An antibody Fv against an OmpA family protein from Burkholderiales

The surface this antibody came to cover was a loop and the helices beside it, on an OmpA family protein from Burkholderiales, possibly a single domain of it. Every structure and change in binding we will discuss was computed, and none was tested at the bench.

Here is the target: MVRALKPPPVRSRGLGRSLMVERAQIDLTVEFDFDSARLRPESLPLLDRLASAMKSDGLKGLRFRIEGHTDAVGSPDYNMKLSNRRAQSVGDFLGVQGVDQARLESVGKGASEPIVPADPLAAANRRVRIVTIE

And here is the starting Fv: VH: QVQLVESGGGVVQPGRSLRLSCAASGFTFSDSNMHWVRQAPGKGLEWVAIIWAGGGSTYYADSVKGRFTISRDNSKNTLHLQMNSLRAEDTAIYYCARENYRLEGYGGLEYIDVWGQGTTVTVSS VL: QSVLTQPPSVSEAPRQRVTISCSGSSSNKRIREINWYQQFPGKAPKLLIYYDDERASGVSDRFSGSKSGTSASLAISGLQSEDEAYYYCAAELFAFGVWVFGGGTKLTVL

Computed backbone of the complex, before any changes:
């Protein structure tokens, strides 16, 4: 977790300069109750490890965006609202585990950014993405 | 008519065990998440534990973790609470409670909707 | 300290309106959707309001709930002696099936 969320240095090497900014991010399978923003207990160990990583020397002082993602089942408006609530649930849990809420931004993406674009209904699209931000 | 009936309460010495039961009727028990909530004499309500409908997942309040075990028998529509290493602080009325949910424009909304009448546990030194 | 803070008691005359407040107590926690329960002495709690403002089946429209930011309220209009009871707010903490209750408010009808 720490390595995946640690921002890479923005550098040019050699004679060419490239303005490459790689986003430090991870995709997590966070279990929720059916059609709910309620976290399932199977996900708590993963989120505890995430909270520990965010508090570690390698990541302290960084800010993160918590993104909720759905598959394409259901209306876009419904999926946006559900994903937003799910992202907020993860953020709230991290806060209880000692991550400063000021370091966290929770947002829903609905089905707008599938990880498997060729199959918008795939279960892999149902995920929480953690993105390091400034 | 949805009904929850607790039993198994009593007077016990500190360090002993008790097993509470809750008989459920009038709904599809196996579809519902179930809770125990307790109330010490003259005090407010304190959540104790949840057991999920599927998979048998559980979670506990810190005050009881490692001492209490929530379980269910879906074939008999019963919920249980095994209480080990009882302390004076565990003296309370123990309520069995059903969780319900309603679909709204915001997704599912969970809430505790039905309570049993409670069974009294007294831990007396 | 309770995560949800309620006044220990409120009182009002018959046929008047009373409100009972419920506030989150920590800056690191958002107050979630609030449920309200009525409990008469020696009886089990009964659901009045869920999801901040939805009345449970069979509950009089004299009972209403509202929430603004970190504070929620139960309002009871047309007070009757039968409304004299303890009232508890409750919310899901951490969004994973853990519930917290306010300390309860004793309503006295004068």
């Amino acid at each position: 977790m720490v390595r995946a969320l640690k921002p890479p240095p923005v550098r040019s090497r050699g004679l060419g300069r490239s303005l490459m900014v790689e986003r430090a991010q991870i995709d997590l399978t966070v279990e929720f109750d059916f059609d709910s923003a309620r976290l399932r207990p199977e996900s708590l160990p993963l989120l505890d490890r995430l909270a520990s990583a965010m508090k570690s020397d390698g990541l302290k002082g960084l800010r993160f965006r918590i993104e909720g993602h759905t598959d394409a089942v259901g209306s876009p408006d419904y999926n946006m609202k559900l994903s937003n609530r799910r992202a907020q649930s993860v953020g709230d849990f991290l806060g209880v585990q000692g991550v400063d809420q000021a370091r966290l931004e929770s947002v829903g993406k609905g089905a707008s950014e599938p990880i498997v674009p060729a199959d918008p209904l795939a279960a892999a699209n149902r995920r929480v993405r953690i993105v390091t931000i400034e | 008519q949805v009904q929850l009936v607790e039993s198994g309460g009593g007077v016990v010495q500190p360090g002993r065990s008790l097993r509470l039961s809750c008989a459920a009727s009038g709904f599809t028990f196996s579809d519902s998440n179930m809770h125990w909530v307790r109330q010490a004499p003259g005090k407010g309500l304190e959540w104790v534990a949840i057991i999920w409908a599927g998979g048998g997942s559980t979670y506990y309040a810190d005050s009881v973790k490692g001492r209490f075990t929530i379980s269910r028998d879906n074939s008999k529509n019963t919920l249980h609470l095994q209480m080990n290493s009882l302390r004076a602080e565990d003296t309370a009325i123990y309520y069995c409670a059903r969780e319900n949910y309603r679909l709204e424009g915001y997704g599912g909304l969970e809430y505790i909707d039905v309570w049993g009448q409670g069974t009294t546990v007294t831990v007396s030194s | 300290q309770s995560v949800l803070t309620q006044p220990p008691s409120v009182s009002e005359a018959p046929r008047q309106r009373v409100t009972i407040s419920c506030s989150g107590s920590s800056s690191n926690k958002r107050i979630r959707e609030i449920n309200w329960y009525q409990q008469f002495p020696g009886k089990a709690p009964k659901l009045l309001i869920y999801y901040d403002d939805e009345r449970a089946s069979g509950v009089s429209d004299r009972f209403s709930g509202s929430k603004s930011g970190t504070s929620a309220s139960l309002a009871i209009s047309g007070l009757q002696s039968e409304d004299e009871a303890y009232y508890y707010c409750a919310a899901e903490l951490f969004a994973f099936g853990v519930w917290v209750f306010g300390g309860g408010t004793k309503l006295t009808v004068l």

HC and LC mark the antibody's heavy and light chains, numbered sequentially rather than by an antibody scheme. Each mutant was built on the working design, the best one so far, and compared with it. The starting Fv had no reliable placement on the target, so its residues had no contacts we could assign.

We began with HC Ile50Trp + Glu110Phe, which put aromatic rings into CDR-H2 and CDR-H3. Predicted binding went down. The mutant did not settle on the target either, leaving no contacts to explain why.

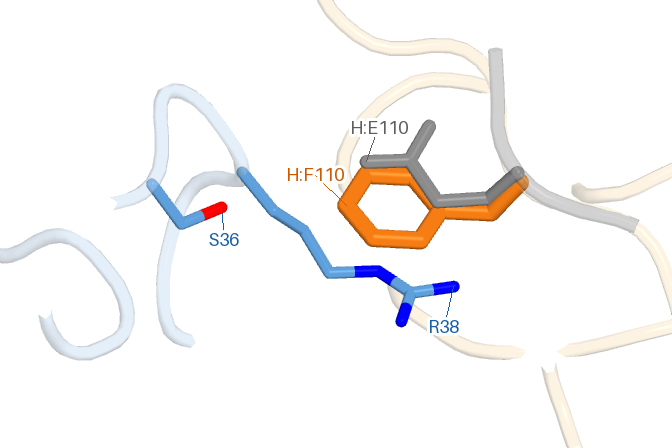
HC Glu110Phe near target Ser36 and Arg38, with the old binder laid onto the new pose, the old side chain gray, the new one orange and target residues blue. Each close-up shows one of several predicted models, with close polar atoms joined by dashes; the text follows the consensus of the predictions, so the two can differ.

HC Gly107Val + LC Phe96Tyr added a branched side chain to CDR-H3 and a hydroxyl to CDR-L3. Modelled engagement of the target persisted about unchanged. Placement remained uncertain, and we kept the starting Fv.

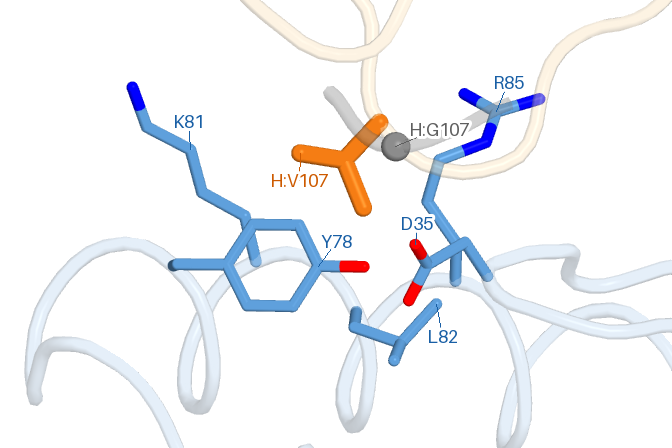
HC Gly107Val with target Asp35, Tyr78, Lys81, Leu82 and Arg85.

With HC Ile50Val + Tyr106Gln and LC Arg32Ser + Phe96Ser, which all made side chains smaller, the predicted association seemed to deteriorate. Removing rings and a charge may have cost useful surface, but no dependable complex emerged to show it.

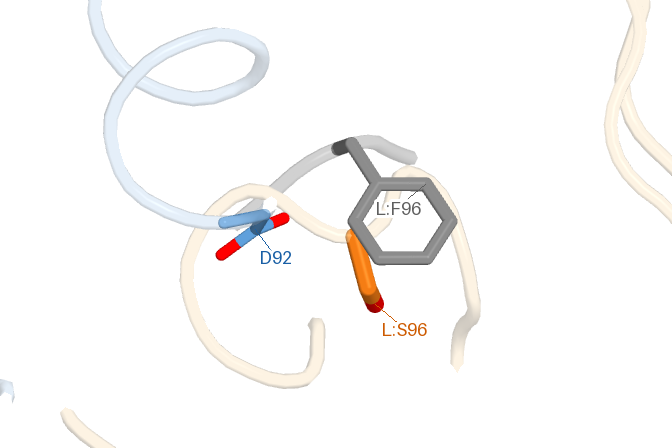
LC Phe96Ser near target Asp92, with the old binder laid onto the new pose.

LC Glu92Trp + Ala95Glu moved an acid along CDR-L3 and left a large ring in its place. Computed binding was reduced, tentatively, since the position of the antibody was still unresolved.

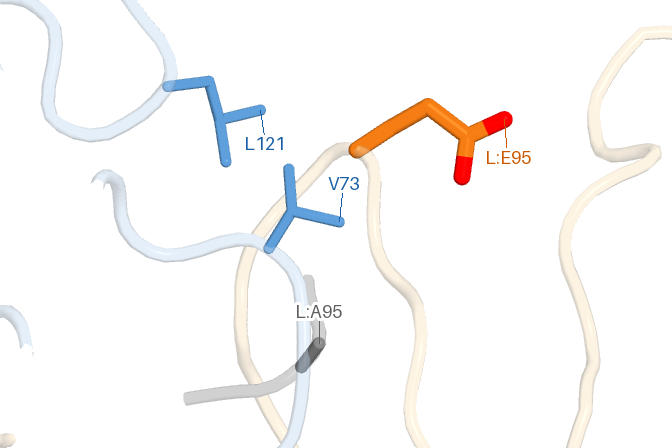
LC Ala95Glu near target Val73 and Leu121, with the old binder laid onto the new pose.

HC Ser57Ala + LC Ala95Tyr removed a hydroxyl from CDR-H2 and enlarged a CDR-L3 residue. Predicted binding fell, again with no trustworthy contacts to interpret.

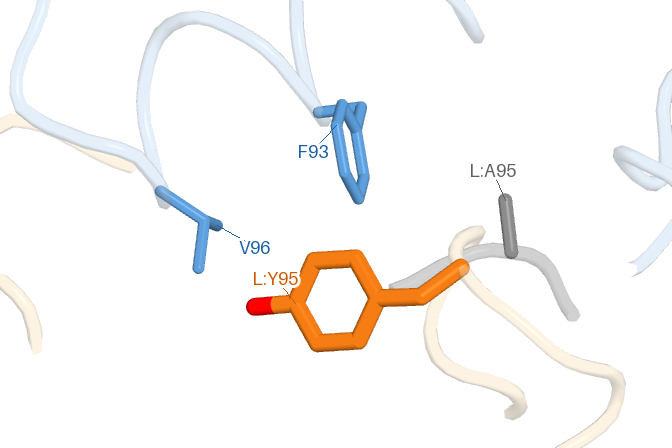
LC Ala95Tyr near target Phe93 and Val96, with the old binder laid onto the new pose.

HC Ser57Leu and LC Arg30Asp + Glu33Asp + Gly97Ala included a charge reversal in CDR-L1. Expected engagement stayed about level. Since neither design was firmly placed, this said little about tolerance at these positions, and we left the mutations behind.

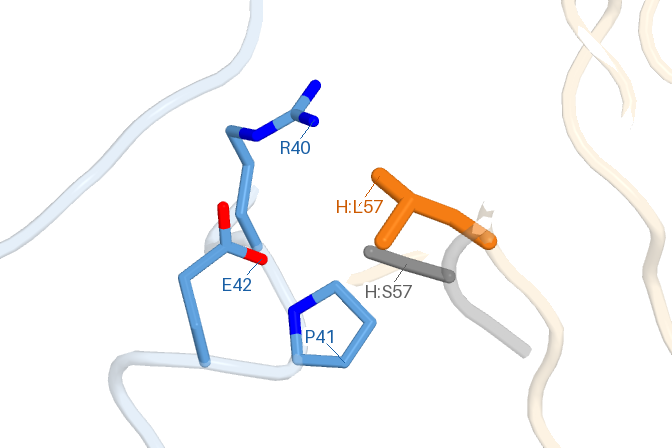
HC Ser57Leu with target Arg40, Pro41 and Glu42.

HC Glu110Asp kept the charge and shortened the side chain by one carbon. The modelled association seemed to weaken. Reach may have mattered here, although there was no settled complex to check that against.

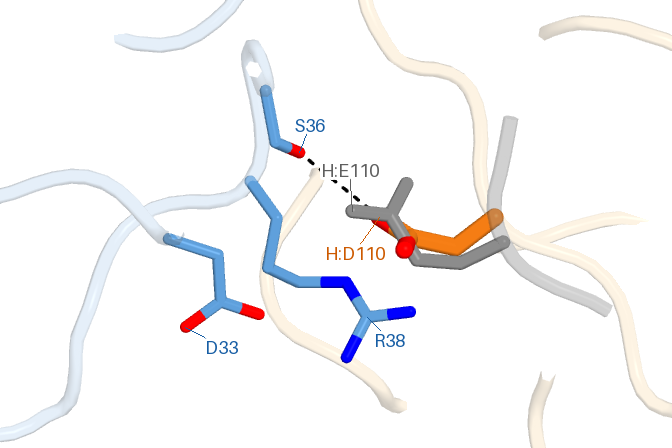
HC Glu110Asp with target Asp33, Ser36 and Arg38.

That mutation returned in HC Glu99Asp + Gly105Ser + Glu110Asp with LC Phe96Leu. Binding was provisionally predicted to be lower. The complex stayed ill defined, and the starting Fv remained the working design.

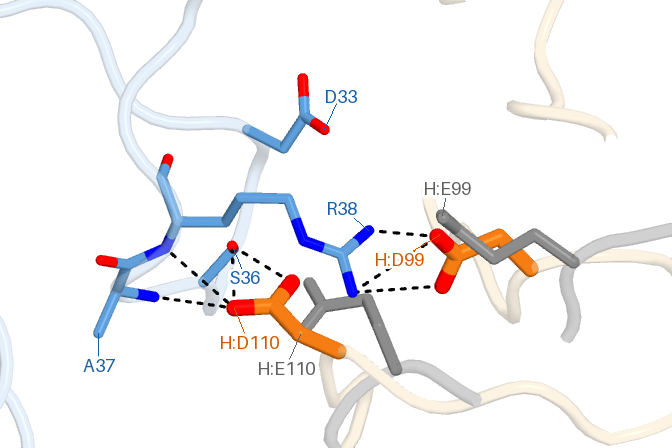
HC Glu110Asp and Glu99Asp with target Asp33, Ser36, Ala37 and Arg38.

HC Leu109Pro changed a CDR-H3 leucine that likewise had no assigned partner. Predicted binding went up, and this became the working design. The antibody now sat in a credible position, yet the proline only grazed target Arg85. So light a contact hardly explains the gain; perhaps a more compact residue let the surrounding loop fit better.

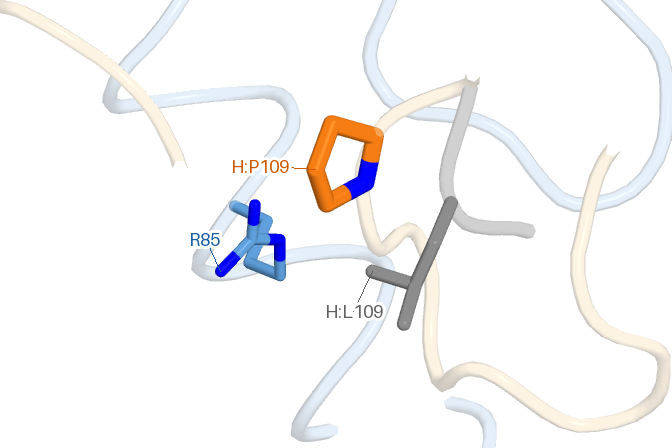
HC Leu109Pro beside target Arg85.

Now we had contacts to reason from. In HC Glu104His + Tyr106Lys + Glu110Ser with LC Glu33Trp, every replaced residue had been touching the target. HC Glu104 made a hydrogen bond involving backbone with target Asp35, and HC Tyr106 lay against target Tyr78 and Lys81. HC Glu110, though close to the like charge of target Asp33, hydrogen-bonded to target Ser36 and formed a salt bridge with Arg38. LC Glu33 paired with target Arg85. Computed engagement waned sharply, and the defined placement was lost. Stripping acids from two target arginines was a plausible cause, though no single mutation could be blamed.

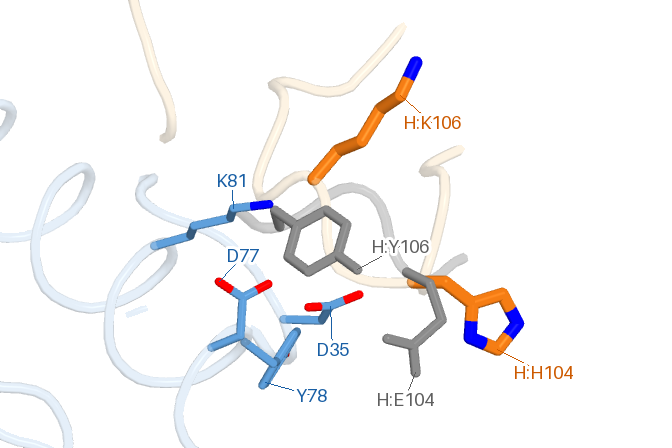
HC Tyr106Lys and Glu104His near target Asp35, Asp77, Tyr78 and Lys81, with the mutant laid onto the earlier design's pose.

HC Asn33Ser shortened a CDR-H1 residue that hydrogen-bonded to target Asp33. The predicted association seemed to deteriorate, and the antibody's placement became uncertain. Serine probably could not reach the aspartate, and this particular design may have relied on that bond.

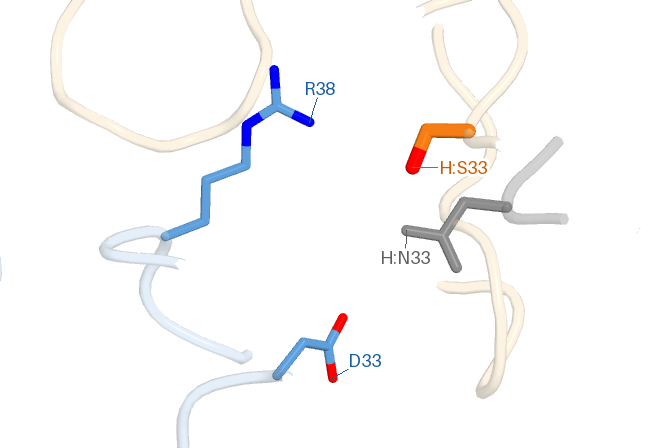
HC Asn33Ser with target Asp33 and Arg38.

HC Tyr101Ile + LC Glu92Leu replaced a tyrosine that brushed target Phe34 and a glutamate that formed a salt bridge with target Arg38. Modelled binding was greatly reduced, with no reliable complex left. Leucine cannot balance an arginine's charge, which made the lost bridge the likelier culprit, though it was not tested alone.

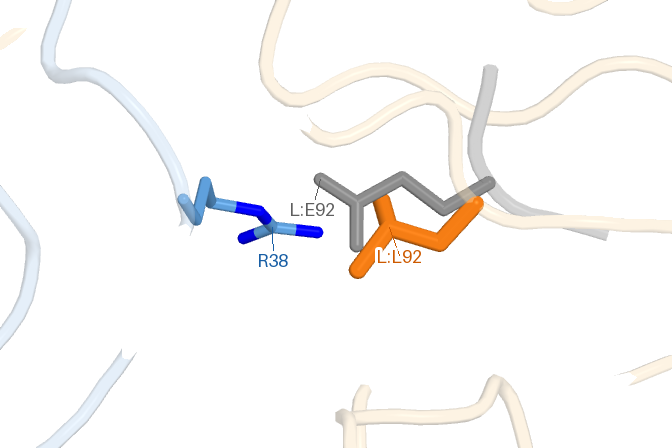
LC Glu92Leu beside target Arg38.

Next came LC Lys29Tyr + Phe94Val. The lysine had no consistent partner, while the phenylalanine rested on target Val96. Predicted binding rose, and both mutations were carried forward. LC Tyr29 now lay against target Val96, and LC Val94 against target Asp92, Phe93 and Val96. Together they seemed to cover this partly hydrophobic helix face more fully.

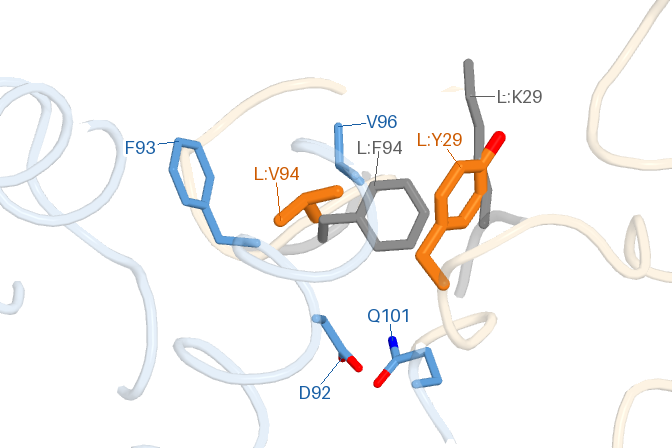
LC Phe94Val and Lys29Tyr with target Asp92, Phe93, Val96 and Gln101.

HC Asn33Ser + LC Phe96Leu combined two mutations we had met before. The asparagine still bonded to target Asp33, and the phenylalanine sat against target Leu39 and Phe93. Expected engagement intensified, giving a new working design. LC Leu96 kept both partners and added target Leu44, while HC Ser33 only skimmed target Arg38. Elsewhere, backbone hydrogen bonds formed between HC Gly107 and target Ala37 and between LC Ser27 and target Gln101, and LC Asn28 met target Gly98. HC Trp52 lost its bond to target Asp33, and HC Ser57 loosened from target Pro41 and Glu42.

The serine had lowered predicted binding on its own, so context apparently mattered. A better leucine fit may have offset its cost, but the light chain had also changed since that test.

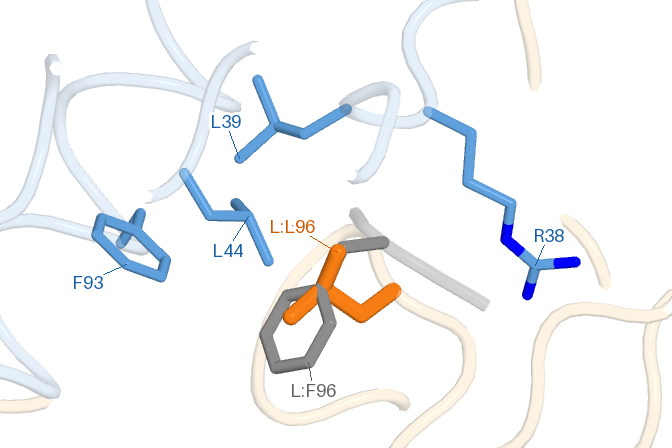
LC Phe96Leu with target Arg38, Leu39, Leu44 and Phe93.

In HC Ser57Thr + LC Arg30Thr, the serine had been in faint contact with target Pro41, while the arginine lay along target Gln88 and Asp92 and formed a salt bridge with the latter. The computed association seemed to deteriorate badly. HC Thr57 did pack against target Pro41, but LC Thr30 scarcely reached target Asp92 and Gln101, and the recently gained contacts with target Ala37, Gly98 and Gln101 disappeared. A short, neutral residue probably could not replace the arginine as an anchor.

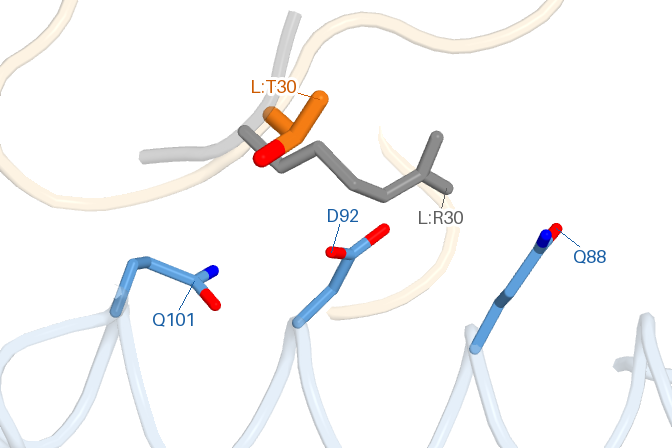
LC Arg30Thr with target Gln88, Asp92 and Gln101.

Then came HC Ala53Lys + Pro109Val + Tyr111Phe with LC Gly97Pro. HC Ala53 and Tyr111 had no regular contacts, HC Pro109 by now rested on target Arg85, and LC Gly97 grazed target Arg38. Predicted binding improved greatly, and all four were kept. LC Pro97 packed against target Arg38 and HC Val109 against Arg85, so proline was not essential at HC 109. HC Lys53 just reached target Asp33, and HC Phe111 had no steady partner.

The antibody also shifted. HC Ser57 gained hydrogen bonds to target Arg40 and Glu42, and HC Leu103 met target Asp35, while HC Tyr106 left target Tyr78 and Lys81 and HC Gly107 lost its backbone bond. The gain may have come from this reseating, and it belonged to the set as a whole.

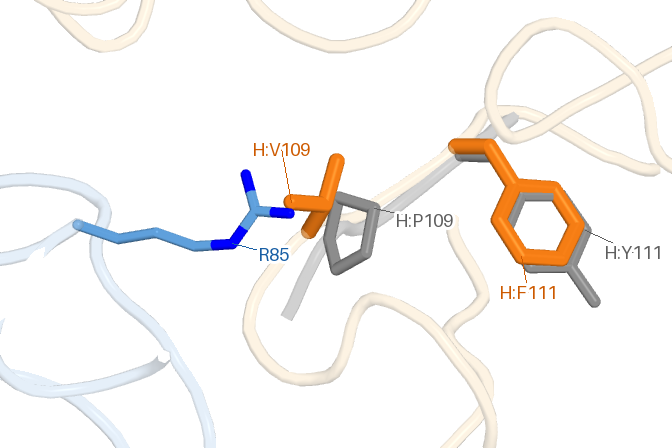
HC Pro109Val and Tyr111Phe with target Arg85, the old binder laid onto the new pose.

HC Glu110Gly + LC Pro97Ile changed two residues that packed against target Arg38, the glutamate also supplying a salt bridge to it and a hydrogen bond to target Ser36. Predicted binding dropped steeply, and the placement was no longer dependable. Losing the acid while loosening both loops probably disrupted the arginine's surroundings.

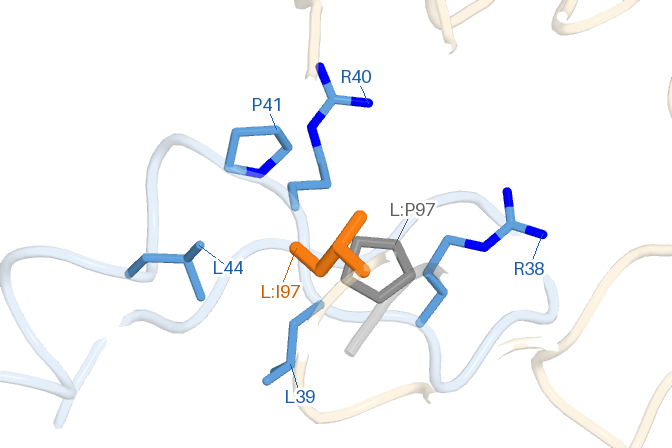
LC Pro97Ile with target Arg38, Leu39, Arg40, Pro41 and Leu44.

The best design therefore carried HC Asn33Ser + Ala53Lys + Leu109Val + Tyr111Phe and LC Lys29Tyr + Phe94Val + Phe96Leu + Gly97Pro. It had a confidently modelled interface and was predicted to bind far better than the start.

Its sequence was: VH: QVQLVESGGGVVQPGRSLRLSCAASGFTFSDSSMHWVRQAPGKGLEWVAIIWKGGGSTYYADSVKGRFTISRDNSKNTLHLQMNSLRAEDTAIYYCARENYRLEGYGGVEFIDVWGQGTTVTVSS VL: QSVLTQPPSVSEAPRQRVTISCSGSSSNYRIREINWYQQFPGKAPKLLIYYDDERASGVSDRFSGSKSGTSASLAISGLQSEDEAYYYCAAELVALPVWVFGGGTKLTVL

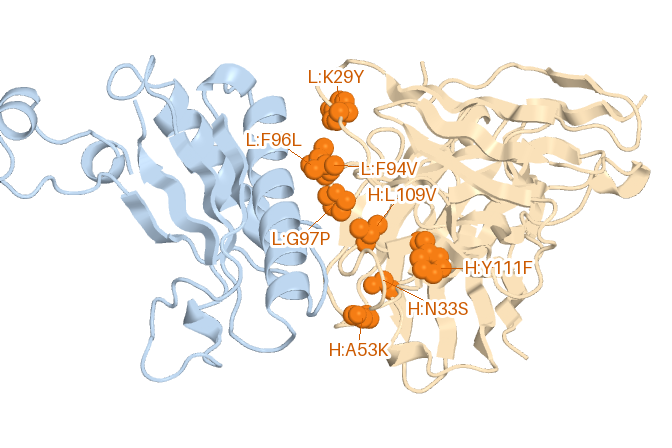
The whole final complex, with the target pale blue, the binder pale orange and side chains that differ from the start as orange spheres.

So what did this target want? The predictions favored acids around target Arg38, supplied by HC Glu99, HC Glu110 and LC Glu92, with HC Trp52 and LC Pro97 packed alongside. They favored complementary charges on the neighboring helix too, with LC Glu33 facing target Arg85 and LC Arg30 facing target Asp92. Compact HC Val109 suited target Arg85, while LC Tyr29, Val94 and Leu96 covered the helix from target Gln88 through Phe93 to Val96. Around the target loop, HC Ser57 offered a hydroxyl to Arg40 and Glu42, HC Tyr59 covered Pro41 and Leu44, and HC Gly108 and LC Arg32 bonded to the backbone of Ala37.

What the predictions disfavored was shortening or neutralizing the charged anchors. Every mutant that altered HC Glu110 or LC Glu92 fared worse, and once the antibody was placed, the largest predicted losses all removed a salt bridge, although always alongside other mutations.